Client: The target is the bacterial Holliday junction ATP-dependent DNA helicase RuvB.

Target sequence: MEELSAIIKRSSNILNVKIDDLATKQIAMRSRGTPRIANRLLRRVRDFHQVNSKTNKIDSDVASKAMELEGVDQKGLDRLDRQYLLTLSKNYNGGPAGIEALAATLNEESQTLMDVVEPYLLKIGFIIRTPSGRKVTIDGLKYAGIQVRKTDENQKRMF

Starting minibinder: NEEEEEKLDFEIDYLFEQAYKAAKEKNKEKYREIVKKLSKLIEEDDDDYAYFFEELLRNAMKELQ

Predicted starting complex, target first:
Amino acid sequence: MEELSAIIKRSSNILNVKIDDLATKQIAMRSRGTPRIANRLLRRVRDFHQVNSKTNKIDSDVASKAMELEGVDQKGLDRLDRQYLLTLSKNYNGGPAGIEALAATLNEESQTLMDVVEPYLLKIGFIIRTPSGRKVTIDGLKYAGIQVRKTDENQKRMF
Amino acid sequence: NEEEEEKLDFEIDYLFEQAYKAAKEKNKEKYREIVKKLSKLIEEDDDDYAYFFEELLRNAMKELQ
């Protein structure tokens, strides 16, 4: 967190942009521990600020709105990451589900899911890989339940 | 692999910092050495780092003047 915040501050100097500490932390939180993602998000926030704000300094409100438009949430998950979790949680009742089944349901290639989506979800403890396939964890269910609470209530009635 | 890419990303960030610092110190020799290293590490089609590299060059030139 502090290391990425320092990177964002230094990169803001290179871009000649003014950014407050809260906005810096908002970007760092969503950067997945990765300098490349942090710098990409900083550029997106700067571009959004230039078009949508008359202020001289990027604040946390501007940064949050820009990253919402970019489709990246406070956990650093993008739309495909969220669709993966929702699919495993709802369509497959939390798993286990095979990678080929998930790929077919998501209309994605299995290799994309294994190389781009799953490594971060495994790292933050939202899924596990078992011999029978992928399963969502309690933390992954909590995240997915927050995103689709109304659907969860309907499925509970089916039990 | 992801571990090698992460190490490269942190190395590039470190070099950006050192280049900007060298420019602020008016150390043209050190600045040019670091810029040469960055140009070898950053591919032209790398939309993320190529953009920051161009901004570094533009803004550090002001410091060296």
């Amino acid at each position: 967190m502090e290391e990425l915040s320092a990177i964002i501050k230094r990169s803001s100097n290179i871009l000649n942009v003014k950014i407050d500490d809260l906005a810096t932390k908002q970007i760092a939180m969503r950067s997945r521990g990765t300098p490349r993602i942090a710098n990409r998000l900083l550029r997106r926030v700067r571009d959004f600020h230039q078009v949508n704000s008359k202020t001289n300094k990027i604040d946390s409100d501007v940064a949050s709105k820009a990253m919402e438009l970019e489709g990246v949430d406070q956990k650093g998950l993008d739309r495909l990451d969220r669709q993966y979790l929702l699919t495993l949680s709802k369509n497959y009742n939390g798993g286990p589900a095979g990678i080929e089944a998930l790929a077919a349901t998501l209309n994605e290639e299995s290799q994309t899911l294994m190389d781009v989506v799953e490594p971060y979800l495994l790292k933050i403890g939202f899924i596990i890989r078992t011999p029978s396939g992928r399963k969502v964890t309690i933390d992954g269910l909590k995240y997915a339940g927050i995103q689709v609470r109304k659907t969860d209530e309907n499925q509970k009635r089916m039990f | 692999n992801e571990e090698e890419e992460e190490k490269l990303d942190f190395e590039i960030d470190y070099l950006f910092e050192q280049a900007y610092k060298a420019a602020k110190e008016k150390n043209k020799e050190k600045y040019r050495e670091i810029v040469k290293k960055l140009s070898k590490l950053i591919e032209e089609d790398d939309d993320d780092y190529a953009y920051f590299f161009e901004e570094l060059l533009r803004n550090a030139m002001k410091e060296l003047q």

Every structure and effect discussed here comes from computational modelling of the interface, not from measurement.

True or false: the F16D candidate is predicted to outperform the starting design in binding the target.

Consultant: False, it is predicted to underperform badly. F16, in the binder's first helix, rests against the target's I14. Aspartate puts a short, charged group beside that hydrophobic side chain, probably a poor exchange, and the binder no longer has a reliable placement. The starting design remains the running best.

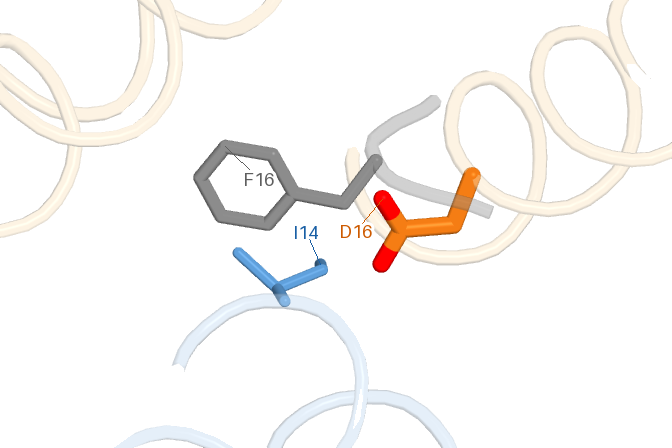
F16D overlaid on the earlier design's pose near target I14, with the old side chain gray, the new one orange and the target blue. Each close-up shows one of several predicted models, with close polar atoms joined by dashes; some don't hold up in repeat predictions, and the text doesn't count them.

Client: I'd welcome your opinion on whether F16H pushes the predicted affinity up or down.

Consultant: Down, and far. Histidine keeps an aromatic ring, but the binding arrangement is again uncertain. It is smaller and more polar than phenylalanine, which suggests that a ring alone is not enough beside the target's I14. F16 stays.

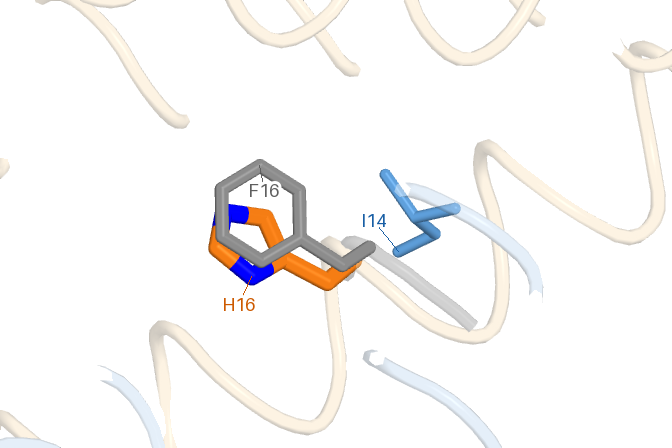
F16H overlaid on the earlier design's pose, beside target I14.

Client: Is modelled binding better after E2H, or not?

Consultant: Not better; about the same. E2, at the start of the binder's first helix, touches the target's P119. Histidine keeps that contact and adds a hydrogen bond to the backbone of target D115, to no evident benefit. This position seems not to depend on a negative charge, and the running best keeps E2.

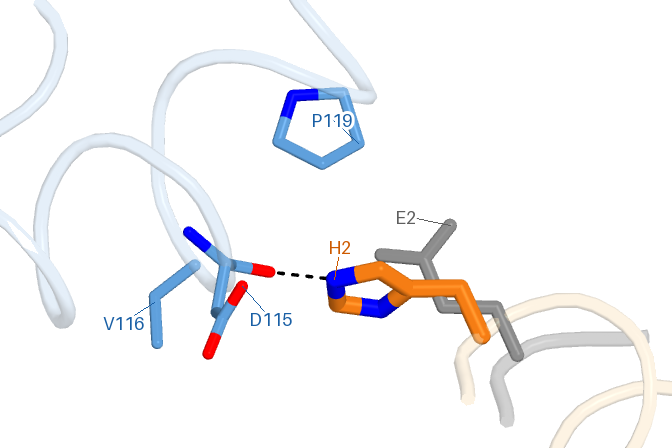
E2H with target D115, V116 and P119.

Client: Should D13E go into the affinity-maturation round?

Consultant: Optional; predicted binding seems unaffected. D13, in the binder's first helix, lies against target I7 and forms a salt bridge with R10. The longer glutamate preserves both, reaches target P35, and adds a hydrogen bond to N39 and a backbone hydrogen bond with R10. However, binder E17 loses its salt bridge to R10, and binder D47 its backbone hydrogen bond with target R43. The gains and losses may cancel, and D13 stays.

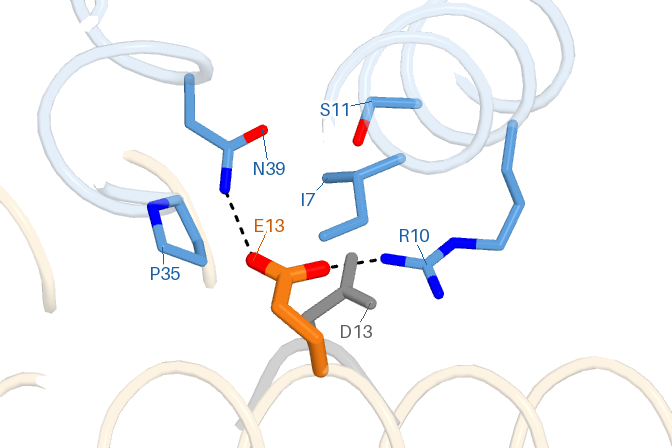
D13E among target I7, R10, S11, P35 and N39.

Client: True or false: E17W is expected to bind better than the running best.

Consultant: False, it is expected to do far worse. E17, in the binder's first helix, pairs with the target's positively charged R10. Tryptophan removes the acid and adds considerable bulk. Either could matter, but the modelled complex is too uncertain to tell, and the substitution is dropped.

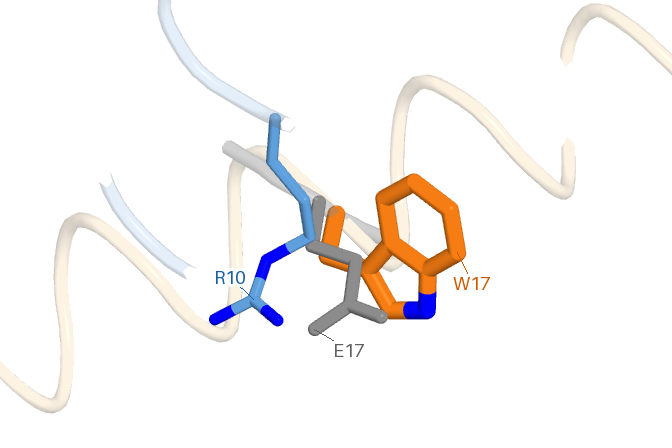
E17W superimposed on the earlier design's pose, next to target R10.

Client: In your opinion, does F10Y move the computed affinity up or down?

Consultant: Neither direction, it seems. F10, in the binder's first helix, sits against the target's E3, I7 and P35, and tyrosine covers the same patch. Its hydroxyl finds no new partner, while binder D47 loses its backbone hydrogen bond with target R43. The running best is unchanged.

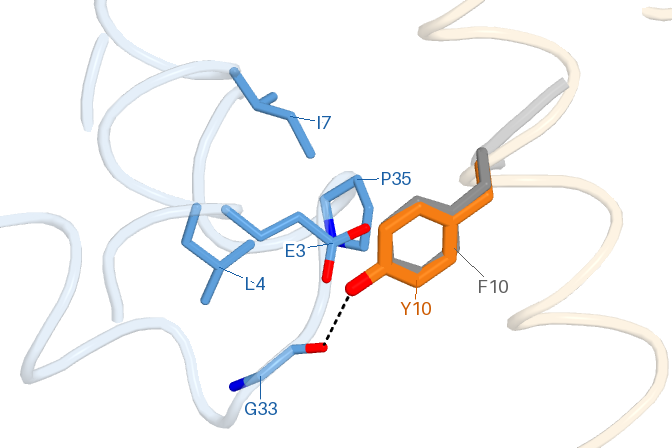
F10Y with target E3, L4, I7, G33 and P35.

Client: Is predicted binding better after F10V, or not?

Consultant: Not. It's predicted to be worse, so valine is left out. Although hydrophobic, it is probably too short to span the target's E3, I7 and P35 as the ring does, and its branching suits a helix less well. This is inference, since no dependable docking emerges.

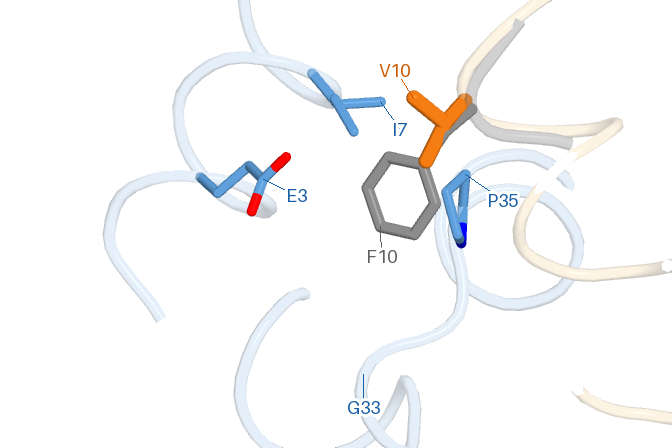
F10V overlaid on the earlier design's pose, near target E3, I7, G33 and P35.

Client: Does Y49H belong in the affinity-maturation round?

Consultant: No; it seems to undermine modelled binding severely. Y49, in the loop before the binder's third helix, lies along the target's R36 and hydrogen-bonds to its backbone. Histidine can form hydrogen bonds too, but may lack the reach here. The binder's placement becomes doubtful, and Y49 stays.

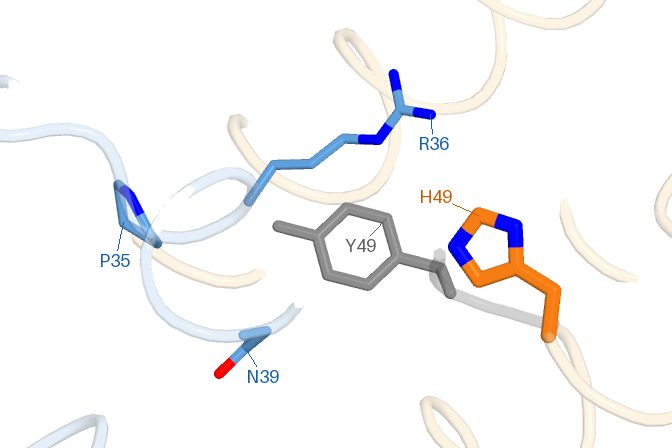
Y49H with target P35, R36 and N39.

Client: True or false: Y49E would beat the running best in predicted binding.

Consultant: False, it is predicted to fall far short, and is discarded. An acid near the target's R36 sounds attractive, yet no trustworthy complex results. Together with the histidine result, this suggests that the site needs tyrosine's broad ring, its far-reaching hydroxyl, or both.

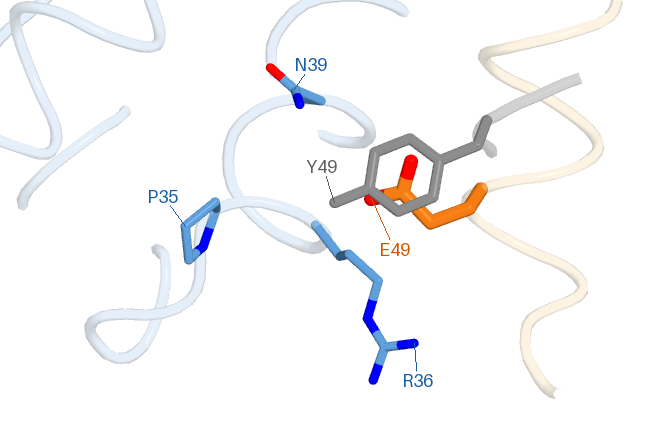
Y49E with target P35, R36 and N39.

Client: What is your view on whether F10W pushes the expected affinity up or down?

Consultant: Up, in the prediction. Tryptophan retains phenylalanine's contacts with the target's E3, I7 and P35 and extends to L4. With valine worse and tyrosine level, this largely hydrophobic patch appears to reward a broader nonpolar surface. F10W is carried forward into the new running best.

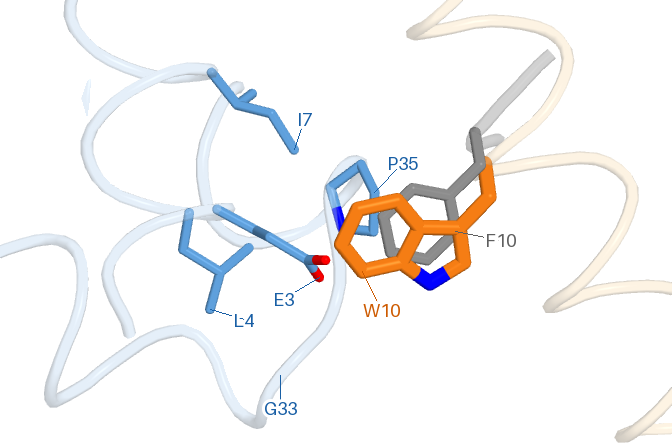
F10W with target E3, L4, I7, G33 and P35.

Client: Is computed binding better after F16P, or not?

Consultant: Not. It's computed to be much worse, with no credible binding geometry. Proline removes the ring that meets the target's I14, and it lacks the backbone NH needed for a helical hydrogen bond, so it may also distort the binder's first helix. F16 is retained.

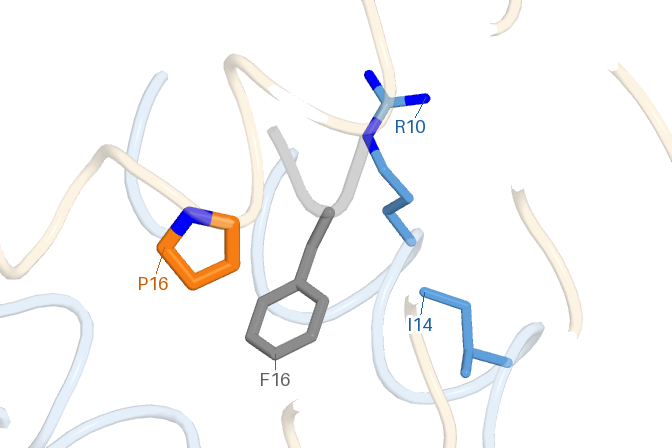
F16P with target R10 and I14.

Client: Should F52L go into the affinity-maturation round?

Consultant: Yes; it seems to boost predicted binding. F52, in the binder's third helix, contacts the target's L15 and N39. Leucine keeps L15, leaves N39, and settles against target S11 and I14. Its smaller, branched shape probably fits this helical surface better, and the gain comes even though binder D48 loses a salt bridge with target R43. The running best is now F10W/F52L.

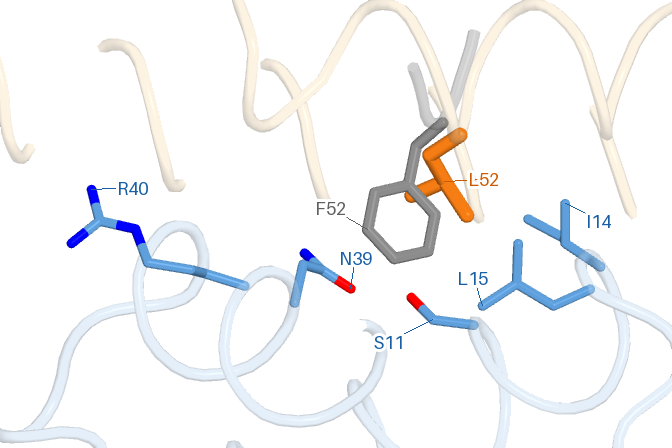
F52L among target S11, I14, L15, N39 and R40.

Client: True or false: adding D13F would improve on the running best's modelled binding.

Consultant: False, it is modelled to underperform. Phenylalanine still touches the target's I7 and adds P35 and N39, but gives up aspartate's salt bridge and backbone hydrogen bond with R10. In the binder's loop, D48 gains a backbone hydrogen bond with target N39, while Y49 loses its bond to the backbone of target R36. The added packing apparently cannot repay the polar losses, so D13 stays.

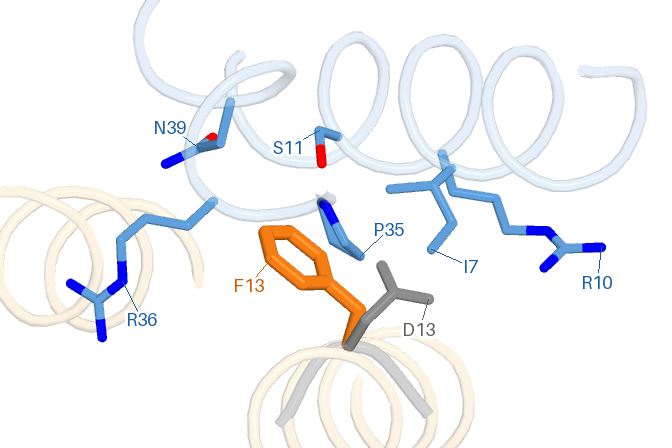
D13F among target I7, R10, S11, P35, R36 and N39.

Client: I'd like your opinion on whether E17R sends the predicted affinity up or down.

Consultant: Down. In the running best, E17 only grazes the target's R10. Arginine lies against R10, bringing positive charges together, and repulsion is the likely cost. Even a marginal contact can be sensitive to charge. E17 stays.

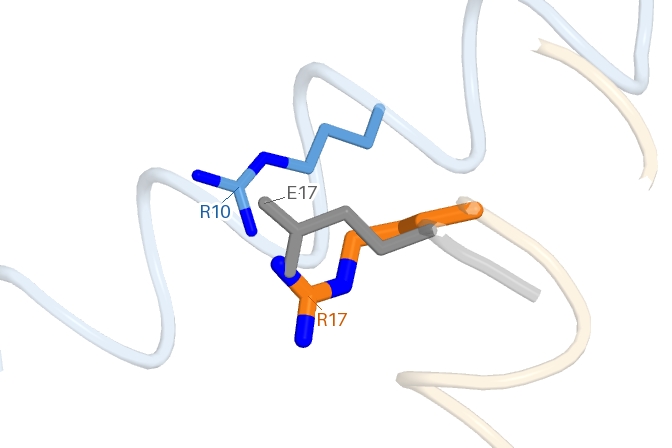
E17R beside target R10.

Client: Is binding expected to be better after Y51E, or not?

Consultant: Better, yes, as modelled. Y51, in the binder's third helix, leans on the target's L15, R43 and R46 and hydrogen-bonds to R46. Glutamate keeps the L15 contact and forms salt bridges with R43 and R46, probably a better match for this basic patch. Elsewhere, binder Y20 now meets target R10, and binder E55 meets target I14. The running best becomes F10W/Y51E/F52L.

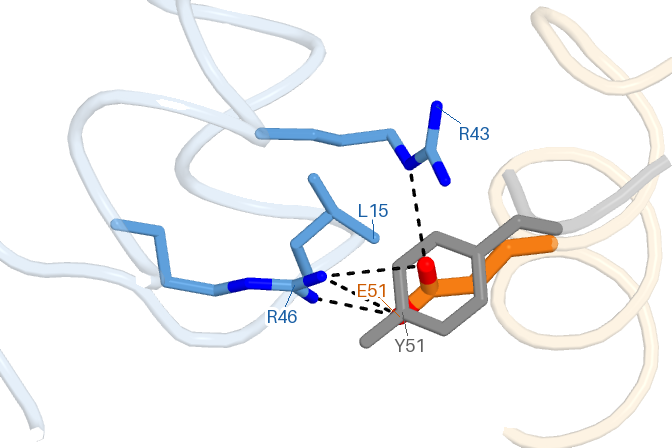
Y51E with target L15, R43 and R46.

Client: Would you put D48E into the affinity-maturation round?

Consultant: No; it seems to weaken predicted binding sharply. D48, in the binder's loop, forms salt bridges with the target's R36 and R40. Glutamate still touches both but pairs its charge only with R40. The extra methylene may carry the carboxylate out of position for R36, so D48 is kept.

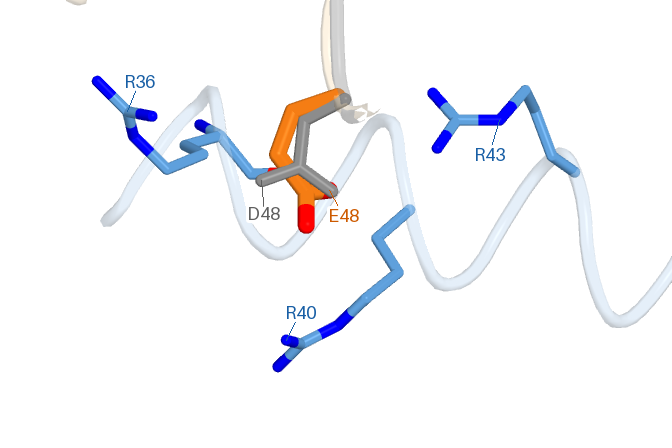
D48E with target R36, R40 and R43.

Client: True or false: the D46Y candidate is predicted to bind better than the running best.

Consultant: False, it is predicted to trail by a wide margin. D46, in the same binder loop, forms a salt bridge with the target's R36, whereas tyrosine finds no lasting contact. Binder D45 takes up pairing with R36, and the backbone hydrogen bond with target R43 passes from binder D47 to D48. D48 also stops packing against target R40, and binder Y49 loses its bond to the R36 backbone. The damage plausibly reflects this wider rearrangement as well as the missing charge. D46 stays.

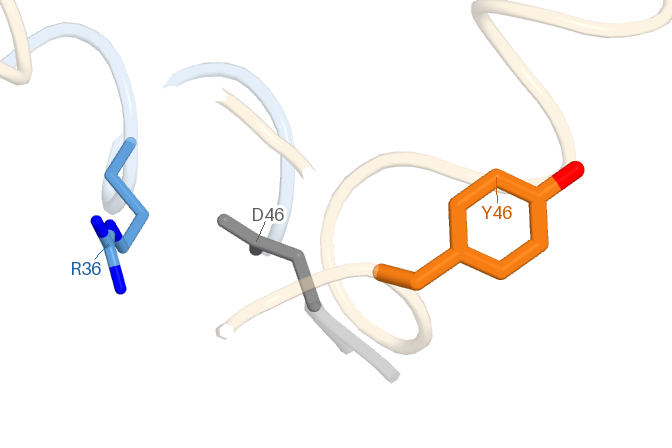
D46Y near target R36.

Client: Which design comes out best overall?

Consultant: F10W/Y51E/F52L, which has a confidently modelled interface and is predicted to bind far better than the starting design.

Final sequence: NEEEEEKLDWEIDYLFEQAYKAAKEKNKEKYREIVKKLSKLIEEDDDDYAELFEELLRNAMKELQ

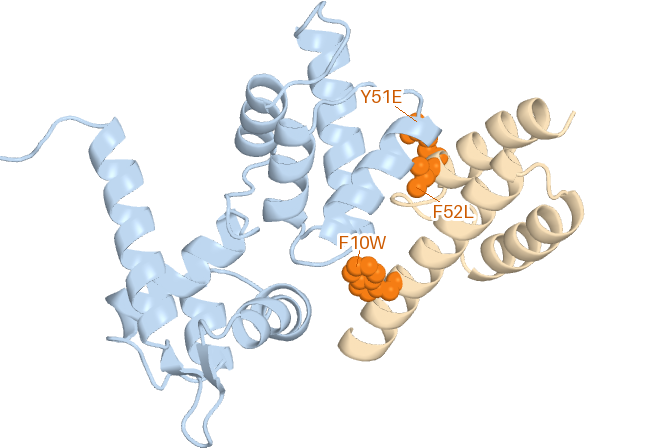
The whole final complex, with the target pale blue, the binder pale orange and the side chains that differ from the start as orange spheres.

Client: What does this target want from a binder?

Consultant: The predictions favor well-fitted hydrophobic side chains on its nonpolar patches and acids facing its arginines. Against target I7 and P35, binder position 10 does best with tryptophan. Against target S11, I14 and L15, position 52 prefers leucine to phenylalanine, so bigger is not always better. Binder Y20, E55 and L56 also surround target I14, and binder N59 hydrogen-bonds to its backbone, though none of these is tested by substitution.

For charge pairing, the predictions favor aspartate or glutamate at binder position 13 facing target R10, and glutamate at 51 facing target R43 and R46. The binder's loop appears especially exacting: D46 pairs with target R36, D48 bridges target R36 and R40, and Y49 bonds to the R36 backbone. They also favor keeping binder F16, since every replacement tried fares far worse, although the final model shows no direct target contact to explain its role.

On the binder, the predictions argue against valine at 10, trading the acid at 13 or 46 for a ring, tryptophan or arginine at 17, and histidine or glutamate at 49. Even lengthening the acid at 48 is disfavored, which suggests that a complementary charge must also sit at a suitable distance.